An antibody Fv against a bacterial core-binding domain protein

Target, Core-binding (CB) domain-containing protein: MSNQKVNASSIATCPRLITAAGDQAHRRFLEFFAANIRNPHTRRAYGRAVTEFLDWSEVAMGVVSIIEVQPLHVASWVESKTRQVSAPTVKQQLAAVRHCFDWLVTG
Starting Fv, VH then VL, each numbered sequentially along its chain: VH: DVQLKQSGSSLVQPSQSLSVTCTVSGFELKFYAVHWVRQSPGKGLEWLGVIYLLGVVRYNAAFISRLSITKDNSKSQVFFKMNSLQARDTAIYYCARQDVENPYGRDMDYWGQGTSVTVSS VL: DIQVTQTPSSLSASLGGKVTITCKTSQDISNLLAWYQHKPGKGPRLLIHYSSNLQPGIPSRFSGSGSGRDYSFSISNLEPEDIATYYCLQSFGGHTFGGGTKLEIK

Nothing described here has been made or tested in a laboratory; the structures and the binding effects alike are computed.

Round 1. Two VH mutations are made together, p.Leu54Phe in CDR-H2 and p.Gly105Lys in CDR-H3. Leu54 packs against target Met61 and Leu72, while Gly105 only grazes target Val59. Should both mutations be made, recognition of the target is predicted to deteriorate, so the starting Fv remains the reference. The model cannot place either new residue reliably. A bulkier ring at 54 and a charge at 105 may both fit poorly, but the pair does not show which matters.

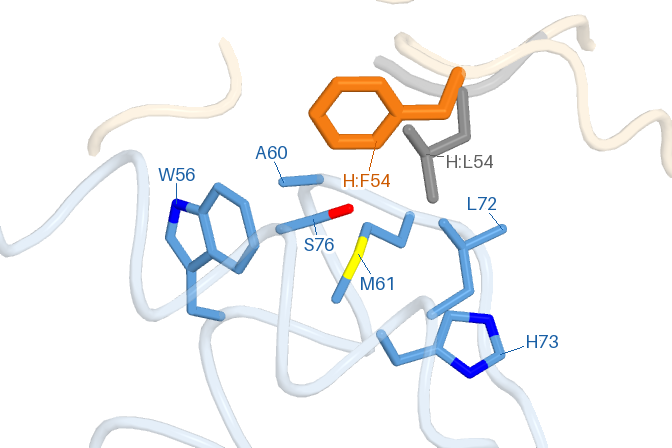
VH p.Leu54Phe near target Met61, Leu72 and Ser76, with the old side chain in gray, the new one in orange and the target's residues in blue. These views use one predicted model apiece and draw its polar contacts as dashes; the discussion ignores those that don't recur across predictions.

Round 2. The mutation is p.Ser52Tyr in CDR-L2 of VL. Ser52 has no lasting contact with the target. Against the reference, p.Ser52Tyr likely ties on binding, and the reference is kept. Tyr52 finds no stable partner on the target either, so a larger aromatic side chain probably has nothing to rest on here.

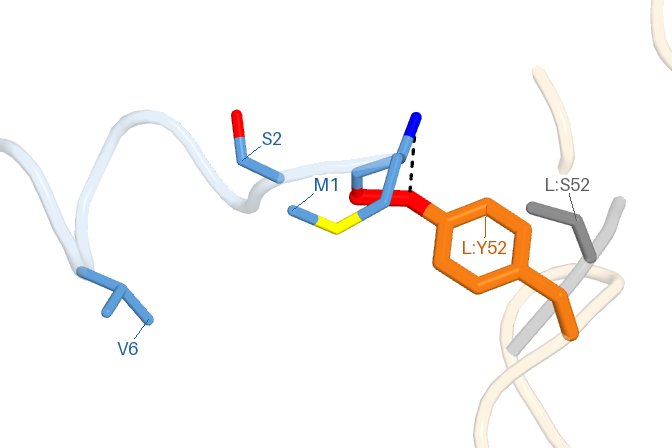
VL p.Ser52Tyr, drawn with target Met1, Ser2 and Val6.

Round 3. Four VH mutations come together: p.Leu53Asn and p.Leu54Gly in CDR-H2, p.Val100Pro and p.Glu101Ala in CDR-H3. Leu53 packs on target Trp56 and Ala60 and shares a backbone-to-backbone hydrogen bond with Ala60. Leu54 covers target Met61 and Leu72, Val100 sits on Ala60, and Glu101 forms a salt bridge with target Arg83. After these four changes, the predicted affinity for the target is much lower, and the reference stands. No trustworthy placement emerges for the new residues. Nonpolar surface and a charge pair are removed at once, which probably explains the loss, though not how it divides.

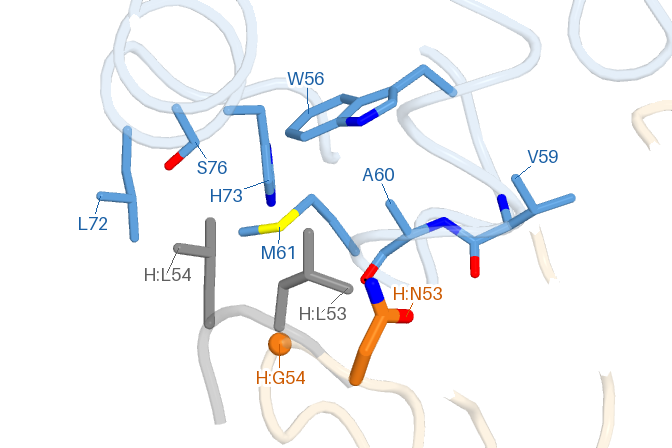
VH p.Leu53Asn and p.Leu54Gly, drawn with target Trp56, Ala60, Met61 and Leu72.

Round 4. Two CDR-H3 mutations in VH are paired, p.Val100Pro and p.Pro103Thr. Val100 packs on target Ala60; Pro103 has no steady contact. What is modeled in this case is the pair, and it appears to enhance binding to the target, so it becomes the new reference. Pro100 now lies against target Trp56, Val59 and Ala60, while Thr103 still touches nothing consistently. Elsewhere in VH, Arg58 gains packing on target Val64 and Glu101 a hydrogen bond to Ser80, while Lys30 and Phe31 lose their contacts with Glu79. The wider nonpolar contact at 100 is a plausible reason, but the two mutations are not separated.

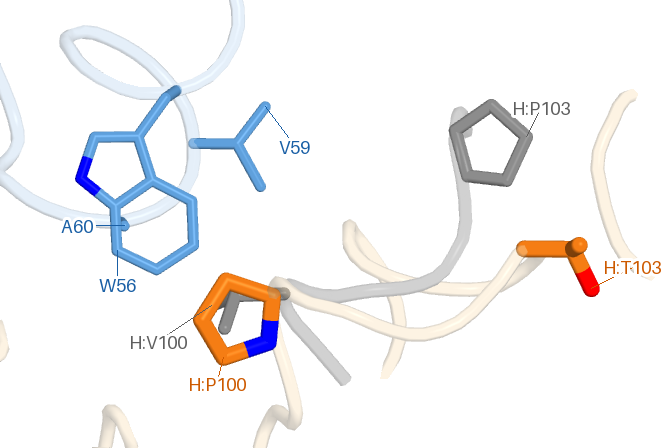
VH p.Val100Pro and p.Pro103Thr, drawn with target Trp56, Val59 and Ala60.

Round 5. A single VH mutation is made in CDR-H2, p.Tyr52Ser. Tyr52 spreads over target Val59, Ala60, Met61 and Gly62. One would expect the p.Tyr52Ser variant, compared with the reference, to bind the target far more weakly, and it is not carried forward. The model loses its confident placement of the residue. Serine is small and polar, so it probably cannot replace the broad aromatic surface of tyrosine.

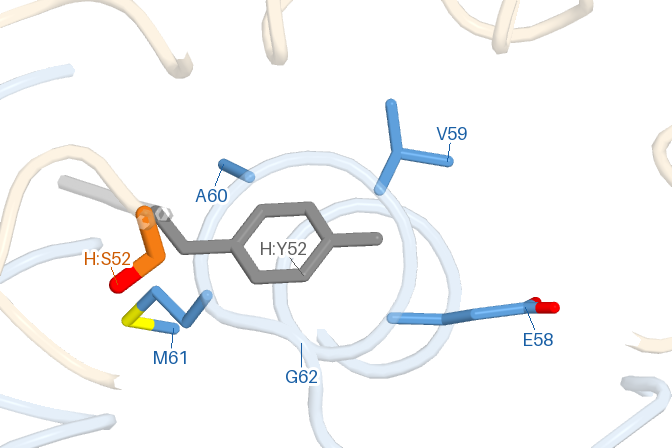
VH p.Tyr52Ser laid onto the earlier design's pose, with target Val59, Ala60, Met61 and Gly62.

Round 6. The mutation is p.Leu54Ala in CDR-H2 of VH. In the reference, Leu54 packs on target Met61, Leu72 and Ser76. With p.Leu54Ala in place, predicted binding stays level, and the reference is unchanged. Ala54 keeps only Met61. Lys30 and Phe31 regain target Glu79, while Glu101 gives up its salt bridge with Arg83, and Tyr52 and Pro100 let go of Val59. The gains and losses may roughly cancel.

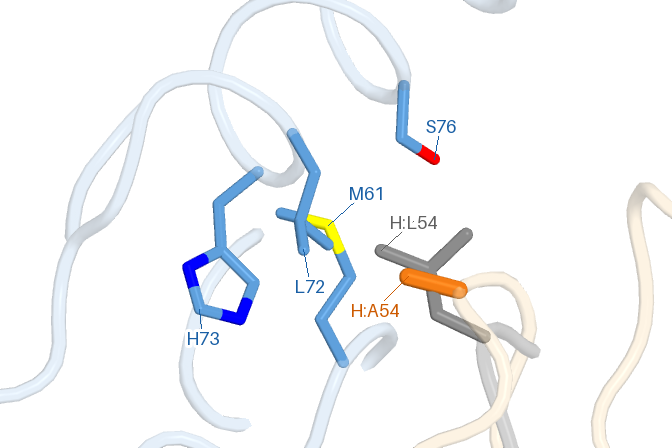
VH p.Leu54Ala, drawn with target Met61, Leu72 and Ser76.

Round 7. Two VL mutations are tried, p.Ile29Val in CDR-L1 and p.Phe92Asp in CDR-L3. Ile29 makes no steady contact; Phe92 packs on target Arg16 and hydrogen-bonds to it through its own backbone. Should both mutations be made, recognition of the target is predicted to continue unaltered, and the reference stays. Asp92 keeps the backbone hydrogen bond and adds a salt bridge with Arg16, while Val29 remains without a partner. Charge pairing probably stands in for the lost packing.

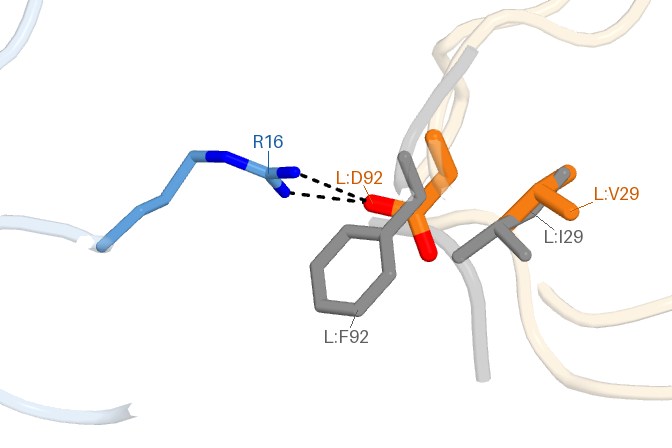
VL p.Phe92Asp and p.Ile29Val, drawn with target Arg16.

Round 8. Four VH mutations are combined: p.Leu54Asn, p.Arg58Lys, p.Pro100Phe and p.Arg106His. Leu54 packs on target Met61, Leu72 and Ser76. Arg58 hydrogen-bonds to the backbone of Gly62, packs on Val64 and pairs with Glu68. Pro100 covers target Trp56, Val59 and Ala60, and Arg106 forms a salt bridge with Glu58 and packs on Val59, though it lies near the like-charged Arg16. Against the reference, the set likely loses on binding by a wide margin, and it is dropped. None of the four new residues is placed with any certainty. Several contacts are disturbed together, so no single mutation can be blamed.

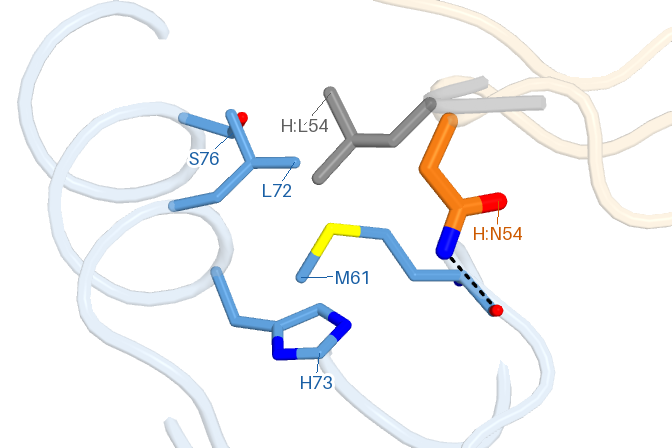
VH p.Leu54Asn, drawn with target Met61, Leu72 and Ser76.

Round 9. Two CDR-H2 mutations in VH are paired, p.Leu54Gly and p.Val56Lys. Leu54 packs on target Met61, Leu72 and Ser76, and Val56 lightly brushes Met61 and Gly62. After both changes, the predicted affinity for the target is the same, and the reference holds. Gly54 and Lys56 each make only slight contact with Met61. Lys30 regains its salt bridge with Glu79 as Glu101 loses the one with Arg83, an exchange that may help to balance the result.

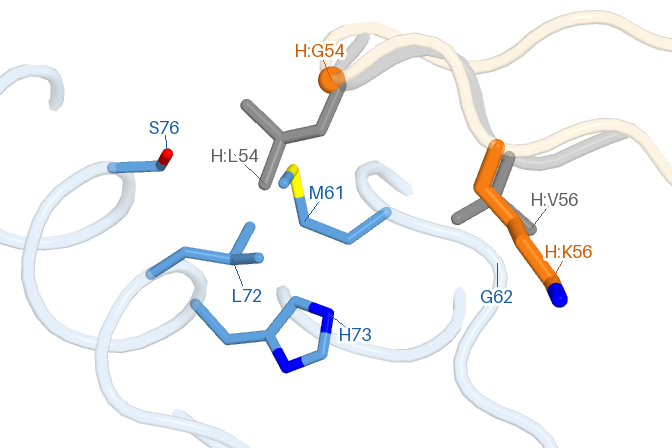
VH p.Leu54Gly and p.Val56Lys, drawn with target Met61, Gly62, Leu72 and Ser76.

Round 10. The mutation is p.Ala33Leu in CDR-H1 of VH. Ala33 has no steady contact with the target. What is modeled in this case is p.Ala33Leu alone, and it appears to enhance binding to the target; it becomes the new reference. Leu33 now packs on target Ala60, and the pose shifts. Lys30 and Phe31 regain Glu79, while Arg58 loses Val64 and Glu68, and Gln98 loses its hydrogen bond to the backbone of Val59. The longer nonpolar side chain probably pays by filling space beside Ala60.

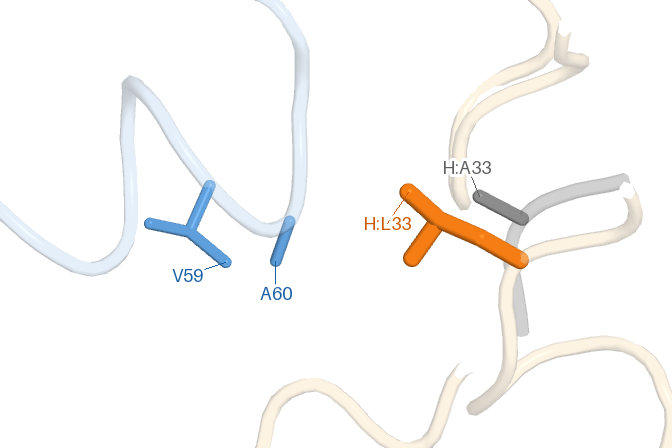
VH p.Ala33Leu, drawn with target Val59 and Ala60.

Round 11. Three VH mutations, p.Phe31Trp, p.Val56Lys and p.Gly105Tyr, join p.Gly93Asp in VL. Phe31 packs on target Glu79 and Arg83, Val56 and Gly105 barely reach Met61 and Val59, and VL Gly93 has no steady contact. One would expect the four-mutation variant, compared with the reference, to bind the target more tightly, and it is carried forward. The pose shifts again. Trp31 covers Trp56, Glu79, Ser80 and Arg83; Lys56 pairs with Glu68, packs on Gly62 and hydrogen-bonds to its backbone. VH Thr103 gains Asp55 and Val59, VL Asp93 only skims Arg16, and Tyr105 has no steady contact. Arg58 loses its hydrogen bond to Gly62, and Glu101 those to Ser80 and Gln84. The new charge pair at Lys56 is a likely contributor, but credit cannot be divided.

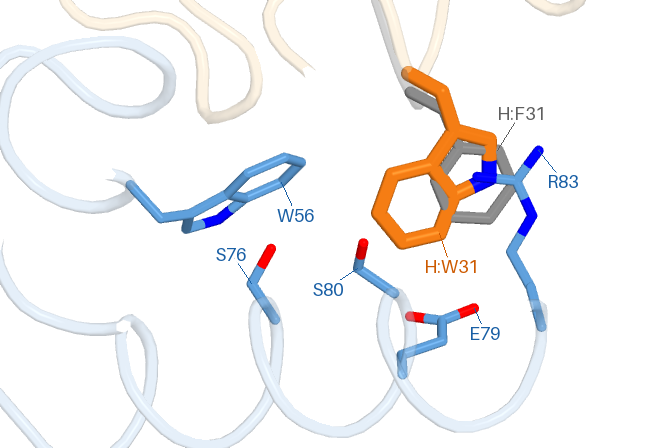
VH p.Phe31Trp, drawn with target Trp56, Glu79, Ser80 and Arg83.

Round 12. Four VH mutations are made: p.Glu28Trp, p.Leu33Trp, p.Tyr52Val and p.Leu54Gly. Glu28 has no steady contact, Leu33 packs on target Ala60, Tyr52 covers Val59 through Gly62, and Leu54 packs on Met61, Leu72 and Ser76. With these in place, predicted binding falls sharply, and the reference is retained. The model settles on no dependable position for any of them. Losing the tyrosine's aromatic surface is a likely part of the cause, though the set does not isolate it.

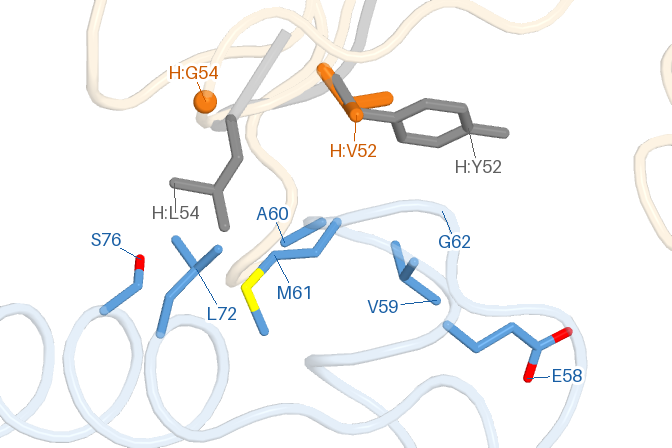
VH p.Tyr52Val and p.Leu54Gly laid onto the earlier design's pose, with target Val59, Ala60, Met61 and Leu72.

Round 13. VH takes p.Val57Thr, p.Gln98Lys and p.Tyr104Phe, and VL takes p.His95Arg. Gln98 touches target Val59 only slightly; the other three have no steady contact. Should all four mutations be made, recognition of the target is predicted to improve, and the set becomes the reference. Phe104 now packs on target Asp55 and Val59, while the other new residues touch no more than the old ones did. Glu101 gains a hydrogen bond to Gln84, and Arg106 leaves Glu58, Val59 and the neighborhood of Arg16. The packing by Phe104 is the clearest new contact, but its share of the gain is unproven.

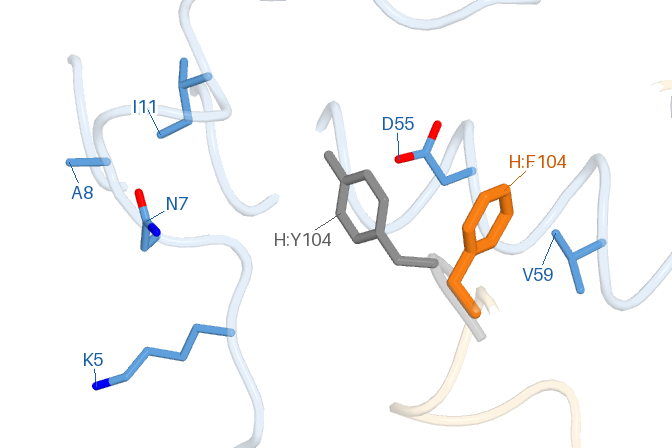
VH p.Tyr104Phe, drawn with target Asp55, Val59 and nearby residues.

Round 14. Three VH mutations, p.Tyr52Gln, p.Leu53Asn and p.Pro100Met, accompany p.Leu32Tyr in VL. Tyr52 covers target Val59 through Gly62, and Leu53 packs on Trp56 and Ala60 and shares a backbone hydrogen bond with Ala60. Pro100 packs on Ala60, and VL Leu32 just meets Arg16. Against the reference, the combination likely loses on binding by a large margin, and it goes no further. The new residues have no reliable modeled position. Two polar side chains replace nonpolar or aromatic ones over a largely nonpolar patch, a probable but unisolated cause.

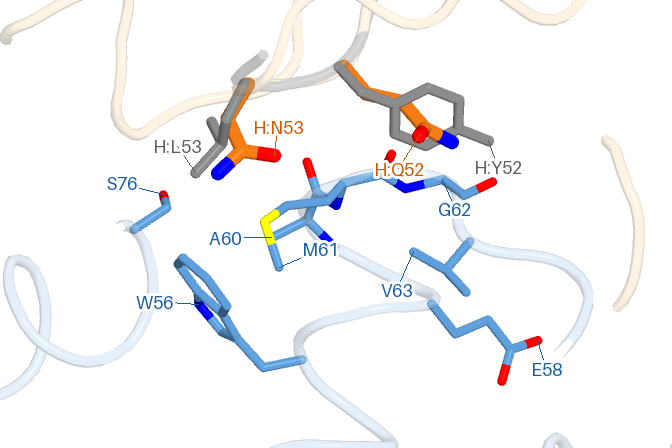
VH p.Tyr52Gln and p.Leu53Asn laid onto the earlier design's pose, with target Trp56, Ala60, Met61 and Gly62.

Round 15. Two VH mutations are paired, p.Trp31Phe and p.Asn102Asp. Trp31 packs on target Trp56, Glu79, Ser80 and Arg83; Asn102 has no steady contact. After both changes, the predicted affinity for the target is the same, and the reference stays. Phe31 keeps Glu79 and Arg83 but not Trp56 or Ser80, Asp102 gains nothing, and Glu101 loses its hydrogen bond to Gln84. The smaller aromatic ring seems to hold enough of the contact.

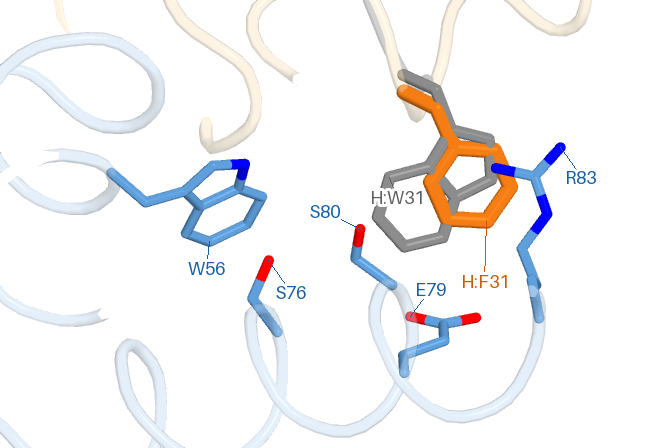
VH p.Trp31Phe, drawn with target Trp56, Glu79, Ser80 and Arg83.

Round 16. The mutation is p.Asn102Leu in CDR-H3 of VH. Asn102 has no steady contact with the target. What is modeled in this case is p.Asn102Leu alone, and it appears to leave binding to the target unaffected, so the reference is kept. Leu102 also finds no lasting partner, which fits a side chain that plays little direct part in the interface.

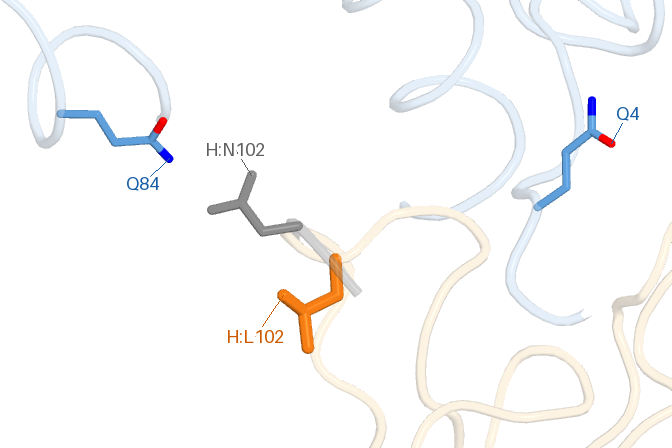
VH p.Asn102Leu, drawn with target Gln4 and Gln84.

Round 17. The mutation is p.Tyr52Lys in CDR-H2 of VH. Tyr52 packs on target Val59, Ala60, Met61 and Gly62. One would expect the p.Tyr52Lys variant, compared with the reference, to bind the target far more weakly, and the reference stands. The lysine has no convincing place in the model. It is long but charged and not aromatic, so it probably suits this mostly nonpolar patch badly.

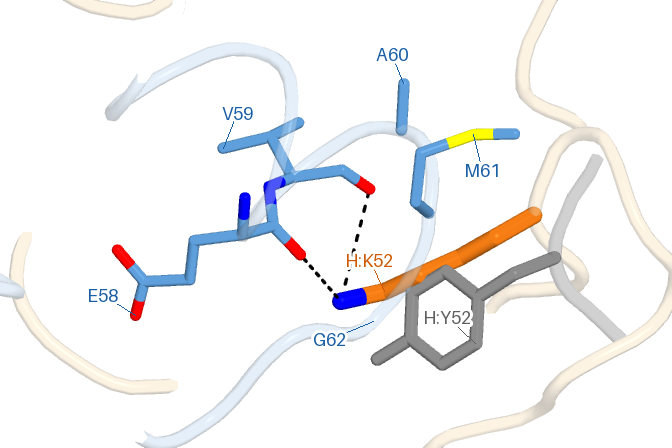
VH p.Tyr52Lys, drawn with target Val59, Ala60, Met61 and Gly62.

Round 18. Four VH mutations are combined: p.Leu54Gly, p.Glu101Lys, p.Asn102Asp and p.Phe104Ile. Leu54 packs on target Met61, Leu72 and Ser76, Glu101 hydrogen-bonds to Ser80 and Gln84, Phe104 packs on Asp55 and Val59, and Asn102 has no steady contact. With these in place, predicted binding falls, and the reference is unchanged. Gly54 barely meets Met61, Lys101 makes only faint contact with Trp56 and Gln84, and neither Asp102 nor Ile104 has a steady partner. Glu28 gains a salt bridge with Arg83. The lost packing and hydrogen bonds probably outweigh it, in shares that remain unknown.

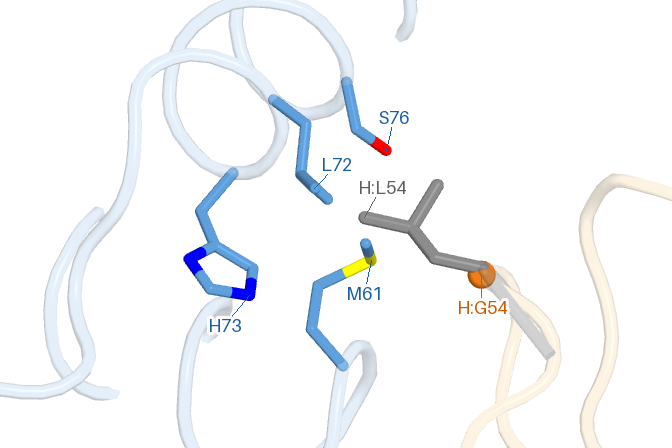
VH p.Leu54Gly, drawn with target Met61, Leu72 and Ser76.

The best design overall is the one from round 13, predicted to bind far better than the starting Fv.

Final Fv, VH then VL: VH: DVQLKQSGSSLVQPSQSLSVTCTVSGFELKWYLVHWVRQSPGKGLEWLGVIYLLGKTRYNAAFISRLSITKDNSKSQVFFKMNSLQARDTAIYYCARKDPENTFYRDMDYWGQGTSVTVSS VL: DIQVTQTPSSLSASLGGKVTITCKTSQDISNLLAWYQHKPGKGPRLLIHYSSNLQPGIPSRFSGSGSGRDYSFSISNLEPEDIATYYCLQSFDGRTFGGGTKLEIK

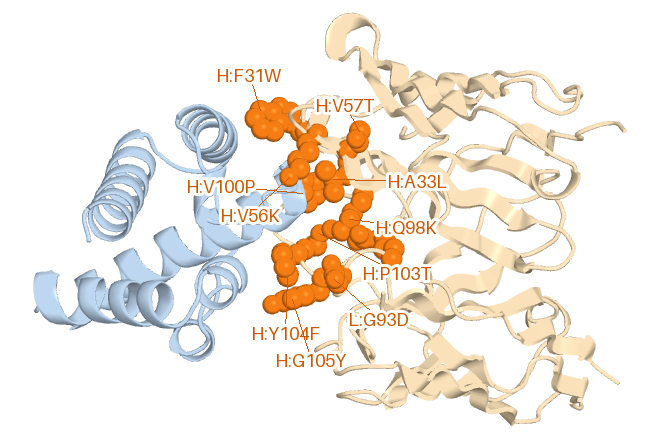
The whole final complex, with the target in pale blue, the binder in pale orange and the side chains that differ from the start as orange spheres.

What this target wants, as far as the predictions go, is a VH-led interface centered on the nonpolar stretch from target Val59 to Gly62. VH Tyr52 is the firmest requirement: serine and lysine each cost a great deal on their own, and valine and glutamine appear only in sets that fail badly. The predictions favor keeping the tyrosine. Beside it, leucine at VH 33 is favored over alanine by a mutation tested alone; tryptophan there appears only in a failing set.

VH Leu53 is best kept nonpolar, since asparagine occurs in two badly failing combinations, though never alone. VH 54 is more forgiving: alanine alone is neutral, and glycine is tolerated in one pair, so leucine is useful but not essential. In CDR-H3, proline at 100 and phenylalanine at 104 arrive with predicted gains and make nonpolar contacts, but neither is isolated.

Around this center, charge and polarity can help. Lysine at VH 56 can pair with target Glu68, although it is neutral in one pair and part of a gain in another set. Glutamate at VH 101 suits the area of target Ser80, Arg83 and Gln84; replacing it accompanies losses, never alone. An aromatic residue at VH 31 is favored, with no clear preference for tryptophan over phenylalanine. At VL 92, phenylalanine and aspartate both meet target Arg16 and seem interchangeable. VH 102 and VL 52 offer little to work with.

The predictions advise most strongly against small or charged replacements at VH 52, and more cautiously against changing several central contacts at once, which also hides which change does the harm.